# Side chains at a nanobody interface with a response regulator

Our target was a response regulator from Alphaproteobacteria: MGKSVLLIEDEPNIVEAISFILSRDGWSVATHSNGHDANQVIEDKSPDLVILDVMLPGKSGFDILRDLRSVGAKPDLPVLVLTARGQNKDRELAFELGASDFMSKPFSNGEVLATVRRLVAG

Our starting binder was this nanobody: EVQLVESGGGLVQPGGSLTLSCAASGSDVSTAYMAWYRQAPGKKRELVAGINGNGFTNYADSVKGRFTISRDNAKNSVYLQMNSLRAEDTAVYYCAVTLGGSVGKKHWGQGTLVTVSS

Predicted starting complex, target first:
Amino acid sequence: MGKSVLLIEDEPNIVEAISFILSRDGWSVATHSNGHDANQVIEDKSPDLVILDVMLPGKSGFDILRDLRSVGAKPDLPVLVLTARGQNKDRELAFELGASDFMSKPFSNGEVLATVRRLVAG
Amino acid sequence: EVQLVESGGGLVQPGGSLTLSCAASGSDVSTAYMAWYRQAPGKKRELVAGINGNGFTNYADSVKGRFTISRDNAKNSVYLQMNSLRAEDTAVYYCAVTLGGSVGKKHWGQGTLVTVSS
Repeated sequence: MGKSVLLIEDEPNIVEAISFILSRDGWSVATHSNGHDANQVIEDKSPDLVILDVMLPGKSGFDILRDLRSVGAKPDLPVLVLTARGQNKDRELAFELGASDFMSKPFSNGEVLATVRRLVAG
Repeated sequence: EVQLVESGGGLVQPGGSLTLSCAASGSDVSTAYMAWYRQAPGKKRELVAGINGNGFTNYADSVKGRFTISRDNAKNSVYLQMNSLRAEDTAVYYCAVTLGGSVGKKHWGQGTLVTVSS
């Protein structure tokens, strides 16, 4: 099983940037742009990593993460939370809900690659 | 109801090390988010380190690389290894837990004092 990422993000420029960065590093990147059915998409795609924006139409990334972890499905699935809001409360809430790491926008190519590699690495 | 008891605080010289322990009773905390906070005199309580039920960790920038949080589920406990201590690390350190379904609601210990002074 290769290196697959599901990116849940509604901003087209961010989707394009992350997809480009990760595809050049050999990752298979699937994308989804709303929160309403994100948990079903995670189940259907069975990715190695989820990159999850907090600010999504319909359902927040925090709610998606809470639901993902609450039934015990995918307890080991790494989830990288993205937000434009770098407040300490948002970072702590992400970890309380079961996030694997937190990254604020804006980010560098190096930050994205290093974080994704570390979260999936054995 | 969950009770948290911190230990391991004390007086240490700059550059020294301490290990703080937090033992939980009254509830199984093995899948809970647990964290260490600290409060220096006249300052707001701040997050130091957290560990979630999945084992992922979060550190304040001021302690990253020097402090390590860990969990021992067999002892229902969480630890904070503090290395390379500095005077600005002087504070009362509190253990906190957020149980499942209660996101945002923390249960707190009584705190343990760490003093870093030559």

Let's begin with the site. It centred on a target helix carrying Arg91, Glu92, Phe95 and Glu96, and on the following loop, Gly98 through Ser100. That gave the binder charged groups, an aromatic ring and accessible backbone to work with. I'll number residues sequentially along each chain, without an antibody scheme.

Every structure and every change in binding here came from computation, and none was checked by experiment. Each trial was made on the best design so far, the current lead, and compared with it.

## CDR1 and CDR2 at the helix and loop

The first trial changed binder Phe56 to Asn in CDR2, removing a ring that rested against target Ser100. Predicted binding was greatly reduced, and the variant had no reliable pose. In the starting design, that ring probably supplied packing that was hard to spare.

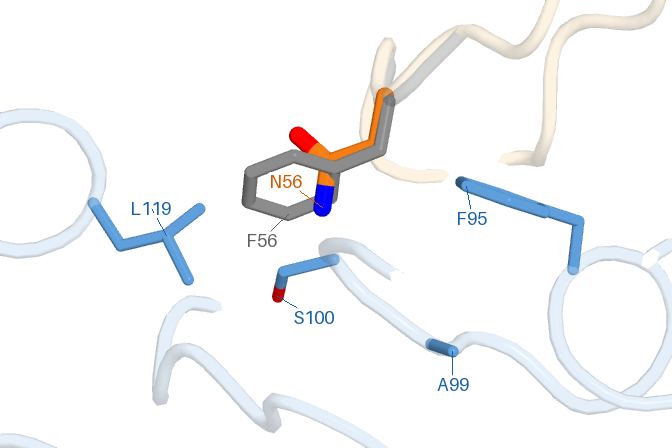
Phe56 to Asn is overlaid on the earlier pose, with the old side chain gray, the new one orange, and target Phe95, Ala99, Ser100 and Leu119 blue. Dashes in these pictures mark polar contacts in a single prediction; the description keeps to bonds found in a majority of the models.

Next came Tyr33 to Arg in CDR1. The tyrosine hydrogen-bonded to target Glu92 and lay against Glu92, Phe95 and Glu96. The mutation was computed to be strongly unfavorable, leaving the binder's placement uncertain. You might expect arginine to suit two glutamates, but charge apparently could not replace the ring and its hydroxyl.

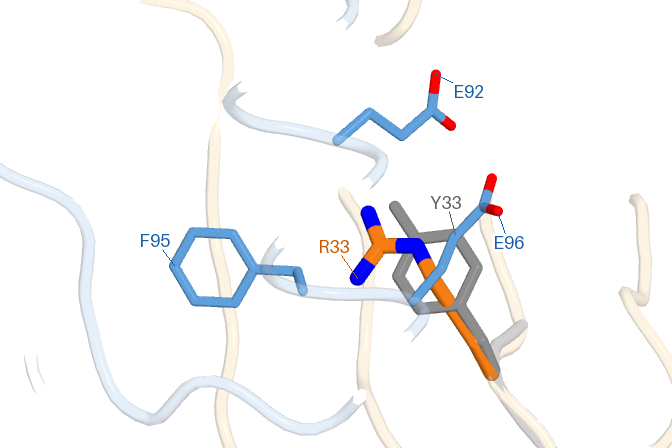
Tyr33 to Arg is laid onto the earlier pose beside target Glu92, Phe95 and Glu96.

Back at the contact with target Ser100, the third trial took binder Phe56 to Arg. Predicted binding fell sharply. No dependable complex emerged, and a flexible, charged chain may have been a poor substitute for the ring.

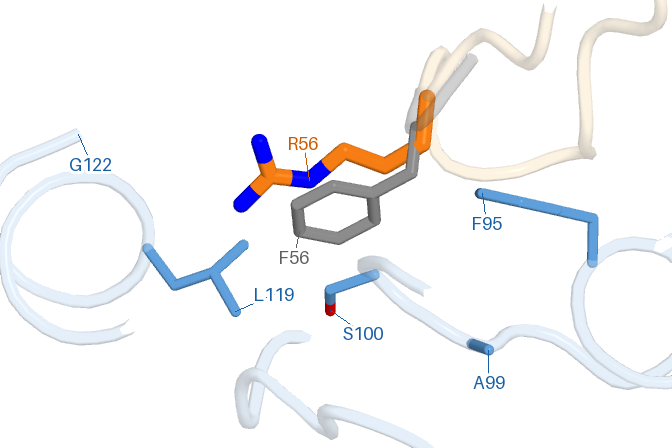
Phe56 to Arg appears with target Phe95, Ala99, Ser100, Leu119 and Gly122.

The fourth trial paired Tyr33 to His with Lys106 to Tyr. Binder Tyr33 bonded to target Glu92, while Lys106, in CDR3, formed a salt bridge with target Glu96. The pair was computed to be highly unfavorable. Both interactions may have suffered, but with two mutations and no settled pose, we can't divide the blame.

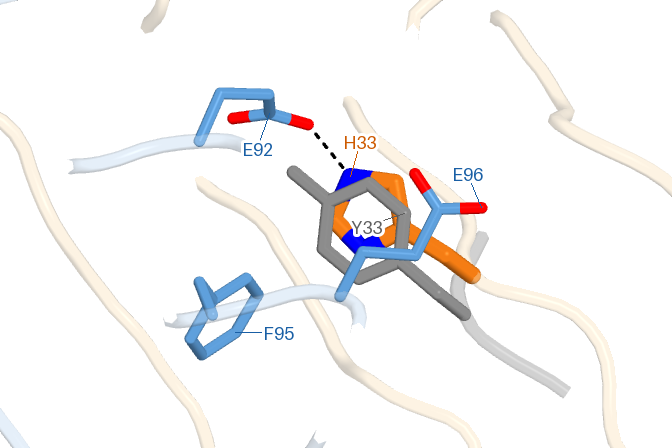
Tyr33 to His is shown against target Glu92, Phe95 and Glu96.

What about binder Asn52 to Phe? The asparagine hydrogen-bonded to the target backbone at Phe95 and Ala99. Modelled binding was much reduced, with no clear docking arrangement. A phenyl ring cannot make those bonds, and its bulk probably added to the trouble.

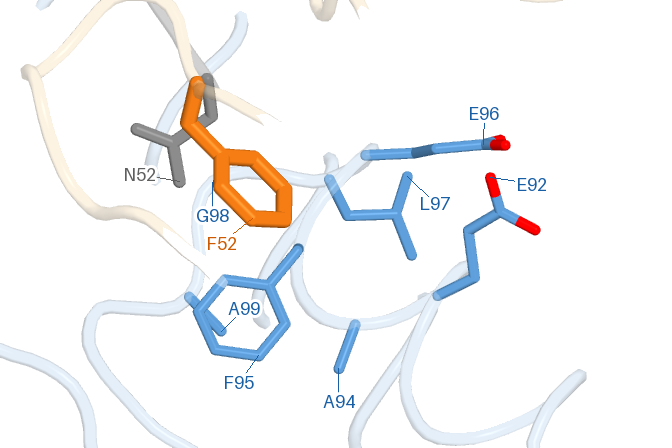
Asn52 to Phe is overlaid on the earlier pose near target Glu92 and Ala94 through Ala99.

Then came binder Phe56 to Gly, removing the side chain beside target Ser100. This was computed to be very unfavorable. The binder could not be placed reliably, perhaps because glycine offered little packing surface and loosened the loop.

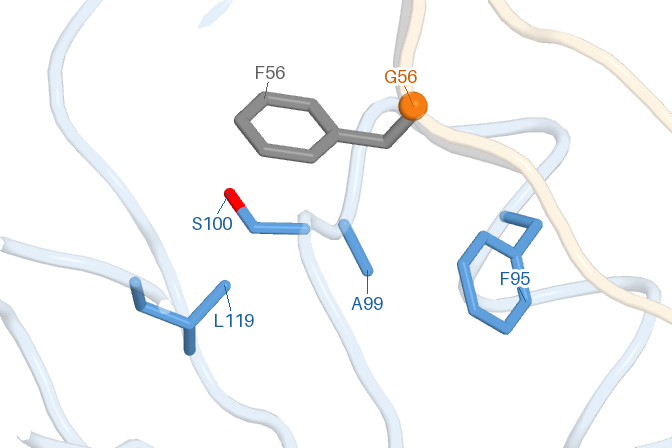
Phe56 to Gly is laid onto the earlier pose with target Phe95, Ala99, Ser100 and Leu119.

The seventh trial changed binder Asn54 to Arg, where the asparagine bonded to the backbone of target Pro75. Predicted binding was reduced, though less severely than in the preceding trials. The pose was uncertain, but arginine may have been too long to preserve that contact.

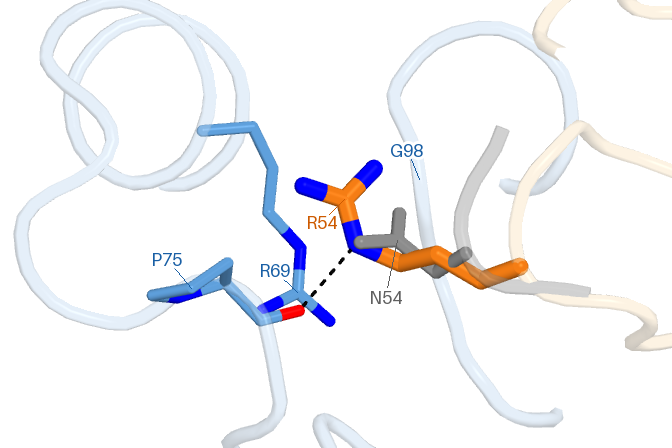
Asn54 to Arg appears near target Arg69, Pro75 and Gly98.

## The helix face around target Glu92 and Phe95

Still on the starting design, the eighth trial took binder Asn58 to Leu. The asparagine hydrogen-bonded to target Arg91 and leaned on Arg91 and Phe95. Predicted binding improved, and this variant became the current lead. Leucine gave up the hydrogen bond but nestled against target Arg91, Glu92 and Phe95, while binder Phe56 also gained contact with Phe95. The likely lesson is that charged residues have hydrocarbon stems, which can join a nearby ring to form a nonpolar patch.

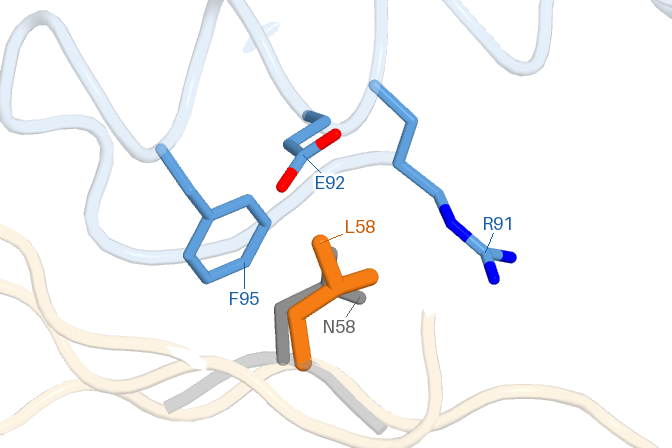
Asn58 to Leu is shown with target Arg91, Glu92 and Phe95.

On that same three-residue patch, the next trial changed binder Leu58 to Tyr. Computed binding dropped steeply, and no trustworthy pose remained. The space may have suited a branched side chain better than a long, rigid ring.

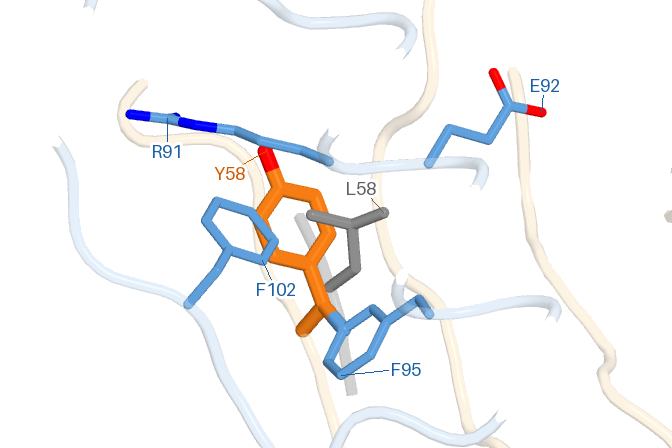
Leu58 to Tyr appears beside target Arg91, Glu92, Phe95 and Phe102.

With Leu58 retained, we come to binder Asn52 to Leu, replacing the amide that bonded to the target backbone. The change was computed to be strongly unfavorable, with the complex left ill-defined. Leucine is close to asparagine in size, which suggests that this position needed hydrogen bonding as well as fit.

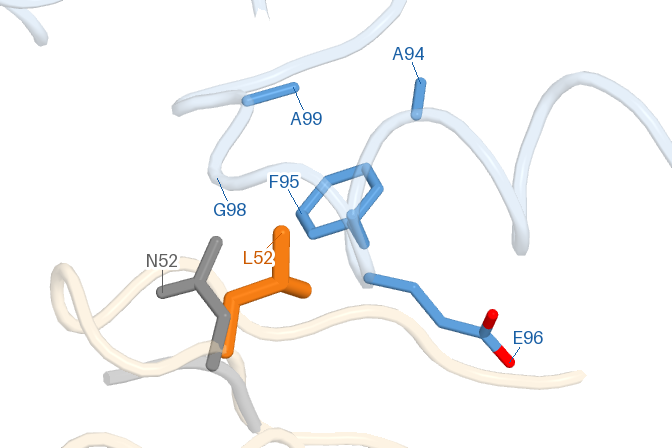
Asn52 to Leu is overlaid on the earlier pose with target Ala94, Phe95, Glu96, Gly98 and Ala99.

Binder Asn52 to Tyr followed, at the same backbone contacts with target Phe95 and Ala99. Predicted binding was greatly reduced, and no convincing pose appeared. Tyrosine can hydrogen-bond, but its hydroxyl probably lay too far out to stand in for the short amide.

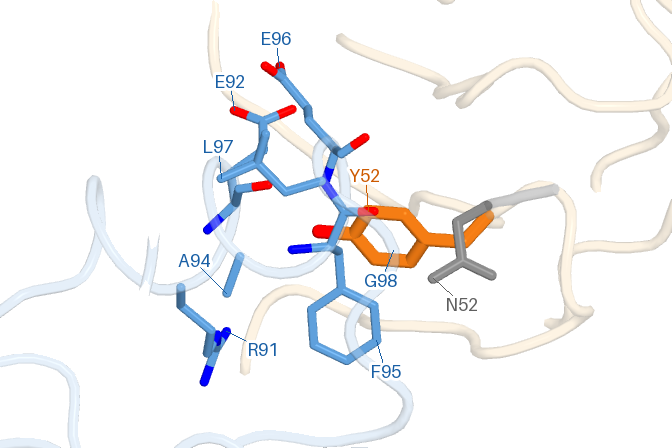
Asn52 to Tyr is laid onto the earlier pose near target Arg91, Glu92 and Ala94 through Gly98.

The twelfth trial combined Ala35 to Asn in CDR1 with Thr98 to Lys in CDR3. The original residues only grazed target Glu92 and Glu96, respectively. Together, the mutations were computed to be highly unfavorable. Larger side chains might have crowded the helix, but there was no reliable pose to explain the result.

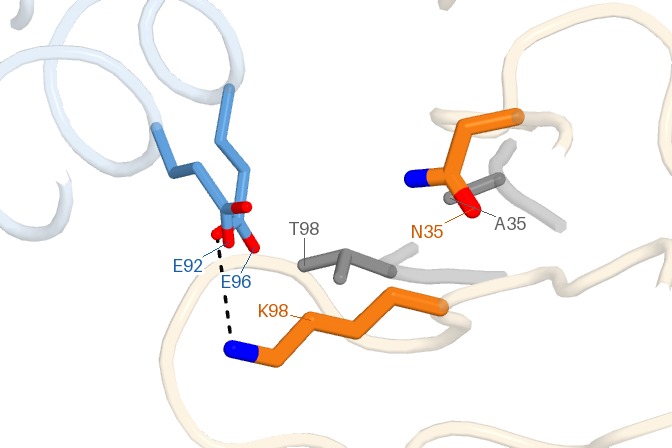
Ala35 to Asn and Thr98 to Lys are shown with target Glu92 and Glu96.

## CDR2 beside target Ser100

Next, binder Phe56 to His came with Leu58 to Asp. In the current lead, Phe56 touched target Phe95, Ser100 and Leu119, and Leu58 covered its patch on the helix. Modelled binding was sharply reduced, leaving no clear pose. Aspartate near target Glu92 could have been repelled, although its effect was not isolated.

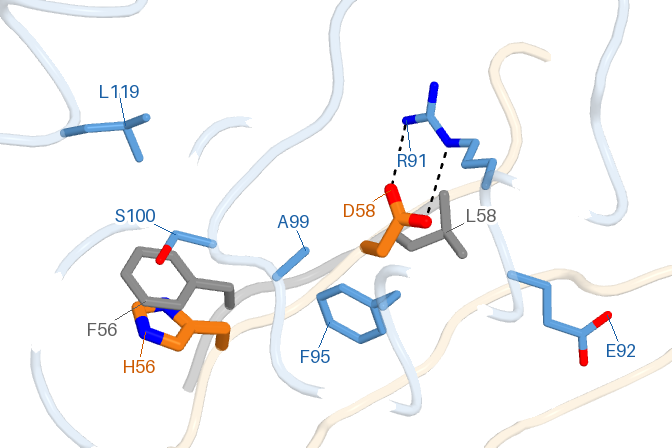
Phe56 to His and Leu58 to Asp appear with target Arg91, Glu92, Phe95, Ala99, Ser100 and Leu119.

The fourteenth trial repeated binder Phe56 to Asn, now alongside Leu58, replacing the ring against target Phe95, Ser100 and Leu119. Predicted binding improved, making this the current lead. The pose shifted, and Asn56 met target Phe95 and Asp101 while hydrogen-bonding to Arg118 and the Ser100 backbone.

Its neighbours adjusted too. Binder Asn52 moved a backbone bond from target Phe95 to Ser100 and settled against Phe95. Binder Asn54 traded its bond to target Pro75 for contact with Ser100, and binder Lys106 lost a salt bridge to target Glu92. Notice that only position 58 distinguished this variant from the first trial's. Leucine plausibly anchored the binder enough for position 56 to exchange its ring for polar contacts.

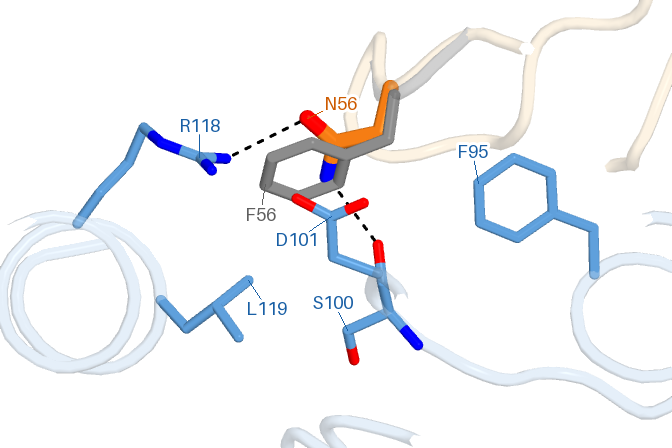
Phe56 to Asn is shown with the old binder laid onto the new pose, beside target Phe95, Ser100, Asp101, Arg118 and Leu119.

## The CDR3 loop

Now consider binder Leu99 to Phe together with Gly100 to Ile. Neither original residue had a steady contact with the target. The pair was computed to be favorable and was carried into the current lead. Binder Ile100 reached target Arg69 and Gly98, whereas Phe99 only brushed target Glu96. Extra packing probably helped, though neither mutation was tested alone.

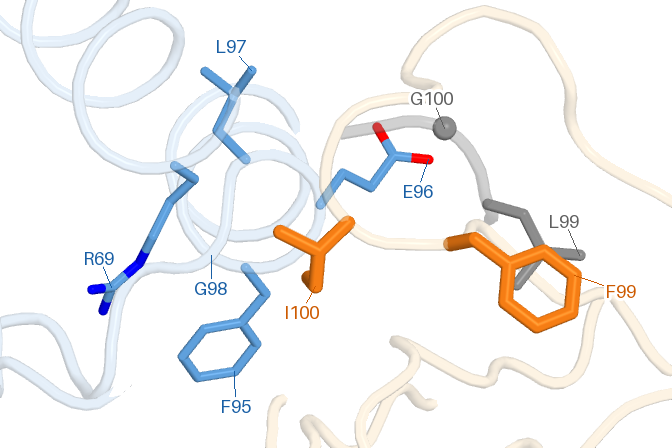
Leu99 to Phe and Gly100 to Ile appear with the old binder laid onto the new pose, near target Arg69 and Phe95 through Gly98.

## The polar contacts of CDR1 and CDR2

The next trial took binder Tyr33 to Ser. The tyrosine still bonded to target Glu92 and lay across Glu92, Phe95 and Glu96. Predicted binding was greatly reduced. Serine kept only the Glu96 contact, and the pose shifted. Binder Asn52 and Asn54 reverted to their starting backbone bonds, while Asn56 rested on target Ser100 and lost Asp101 and Arg118. So the tyrosine seemed to help position CDR2 as well.

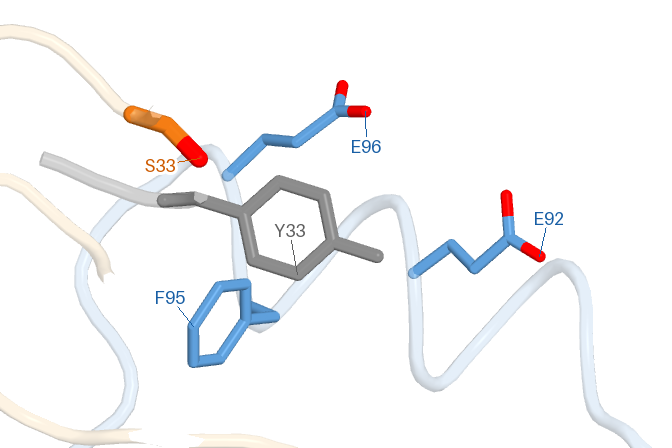
Tyr33 to Ser is shown against target Glu92, Phe95 and Glu96.

Binder Asn56 to Leu replaced the amide that bonded to target Arg118 and the Ser100 backbone. This was computed to be unfavorable. Leucine touched only target Asp101, and binder Leu58 lost contact with target Phe102. Binder Asn54 gained a backbone bond to target Ser100, but that apparently did not compensate for the two bonds lost.

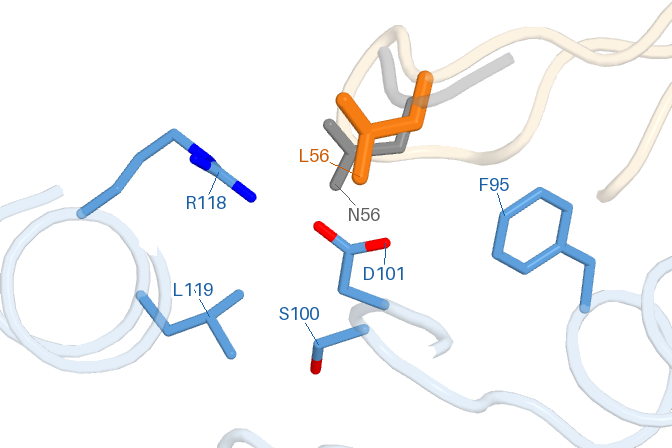
Asn56 to Leu appears with target Phe95, Ser100, Asp101, Arg118 and Leu119.

Another trial paired binder Asn52 to Ser with Tyr59 to Ser. Asn52 touched target Phe95 and bonded to the backbone of Ala99 and Ser100, while Tyr59 used its own backbone to bond to target Asn88. Predicted binding fell heavily, with no secure pose. Serine may have been too short at position 52, although losing the Tyr59 ring could also have mattered.

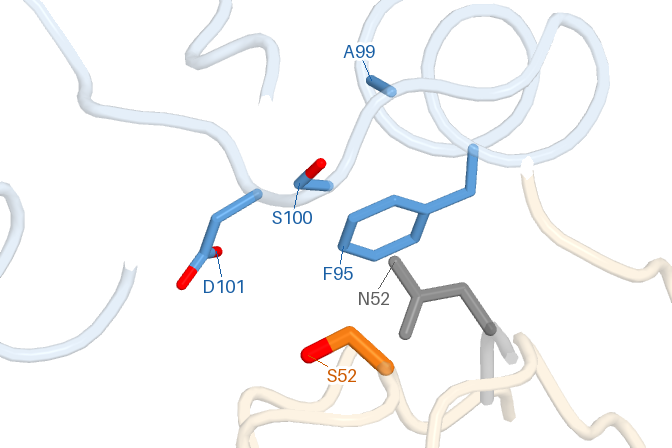
Asn52 to Ser is shown with target Phe95, Ala99, Ser100 and Asp101.

## The whole interface

The best design overall carried Phe56 to Asn, Asn58 to Leu, Leu99 to Phe and Gly100 to Ile. Its predicted binding was greatly improved over the start, and its interface was modelled with confidence.

Here is its sequence: EVQLVESGGGLVQPGGSLTLSCAASGSDVSTAYMAWYRQAPGKKRELVAGINGNGNTLYADSVKGRFTISRDNAKNSVYLQMNSLRAEDTAVYYCAVTFIGSVGKKHWGQGTLVTVSS

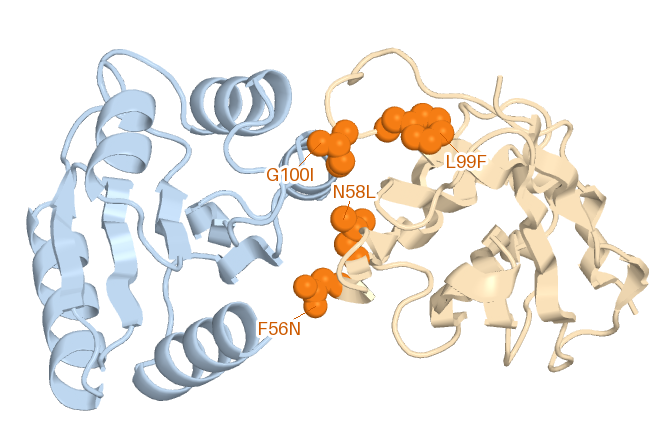
The final complex shows the target in pale blue and the binder in pale orange, with side chains that differ from the start as orange spheres.

So what did this target want? On its helix, the predictions favored tyrosine at binder position 33, combining packing with a bond to target Glu92, and leucine at 58 against target Arg91, Glu92, Phe95 and Phe102. Along the target's loop backbone, they favored short amides: binder Asn52 and, once Leu58 was present, Asn56.

In CDR3, they favored the hydrophobic pair Phe99 and Ile100. The target's Glu92 and Glu96 also had polar partners in binder Tyr37, Thr98 and Lys106, although none of those was tested alone.

The predictions argued against replacing binder Tyr33 with a small or charged residue, putting hydrophobic bulk at 52, arginine at 54 or tyrosine at 58. They also cautioned against judging position 56 in isolation, because its preferred side chain depended on its neighbour at 58.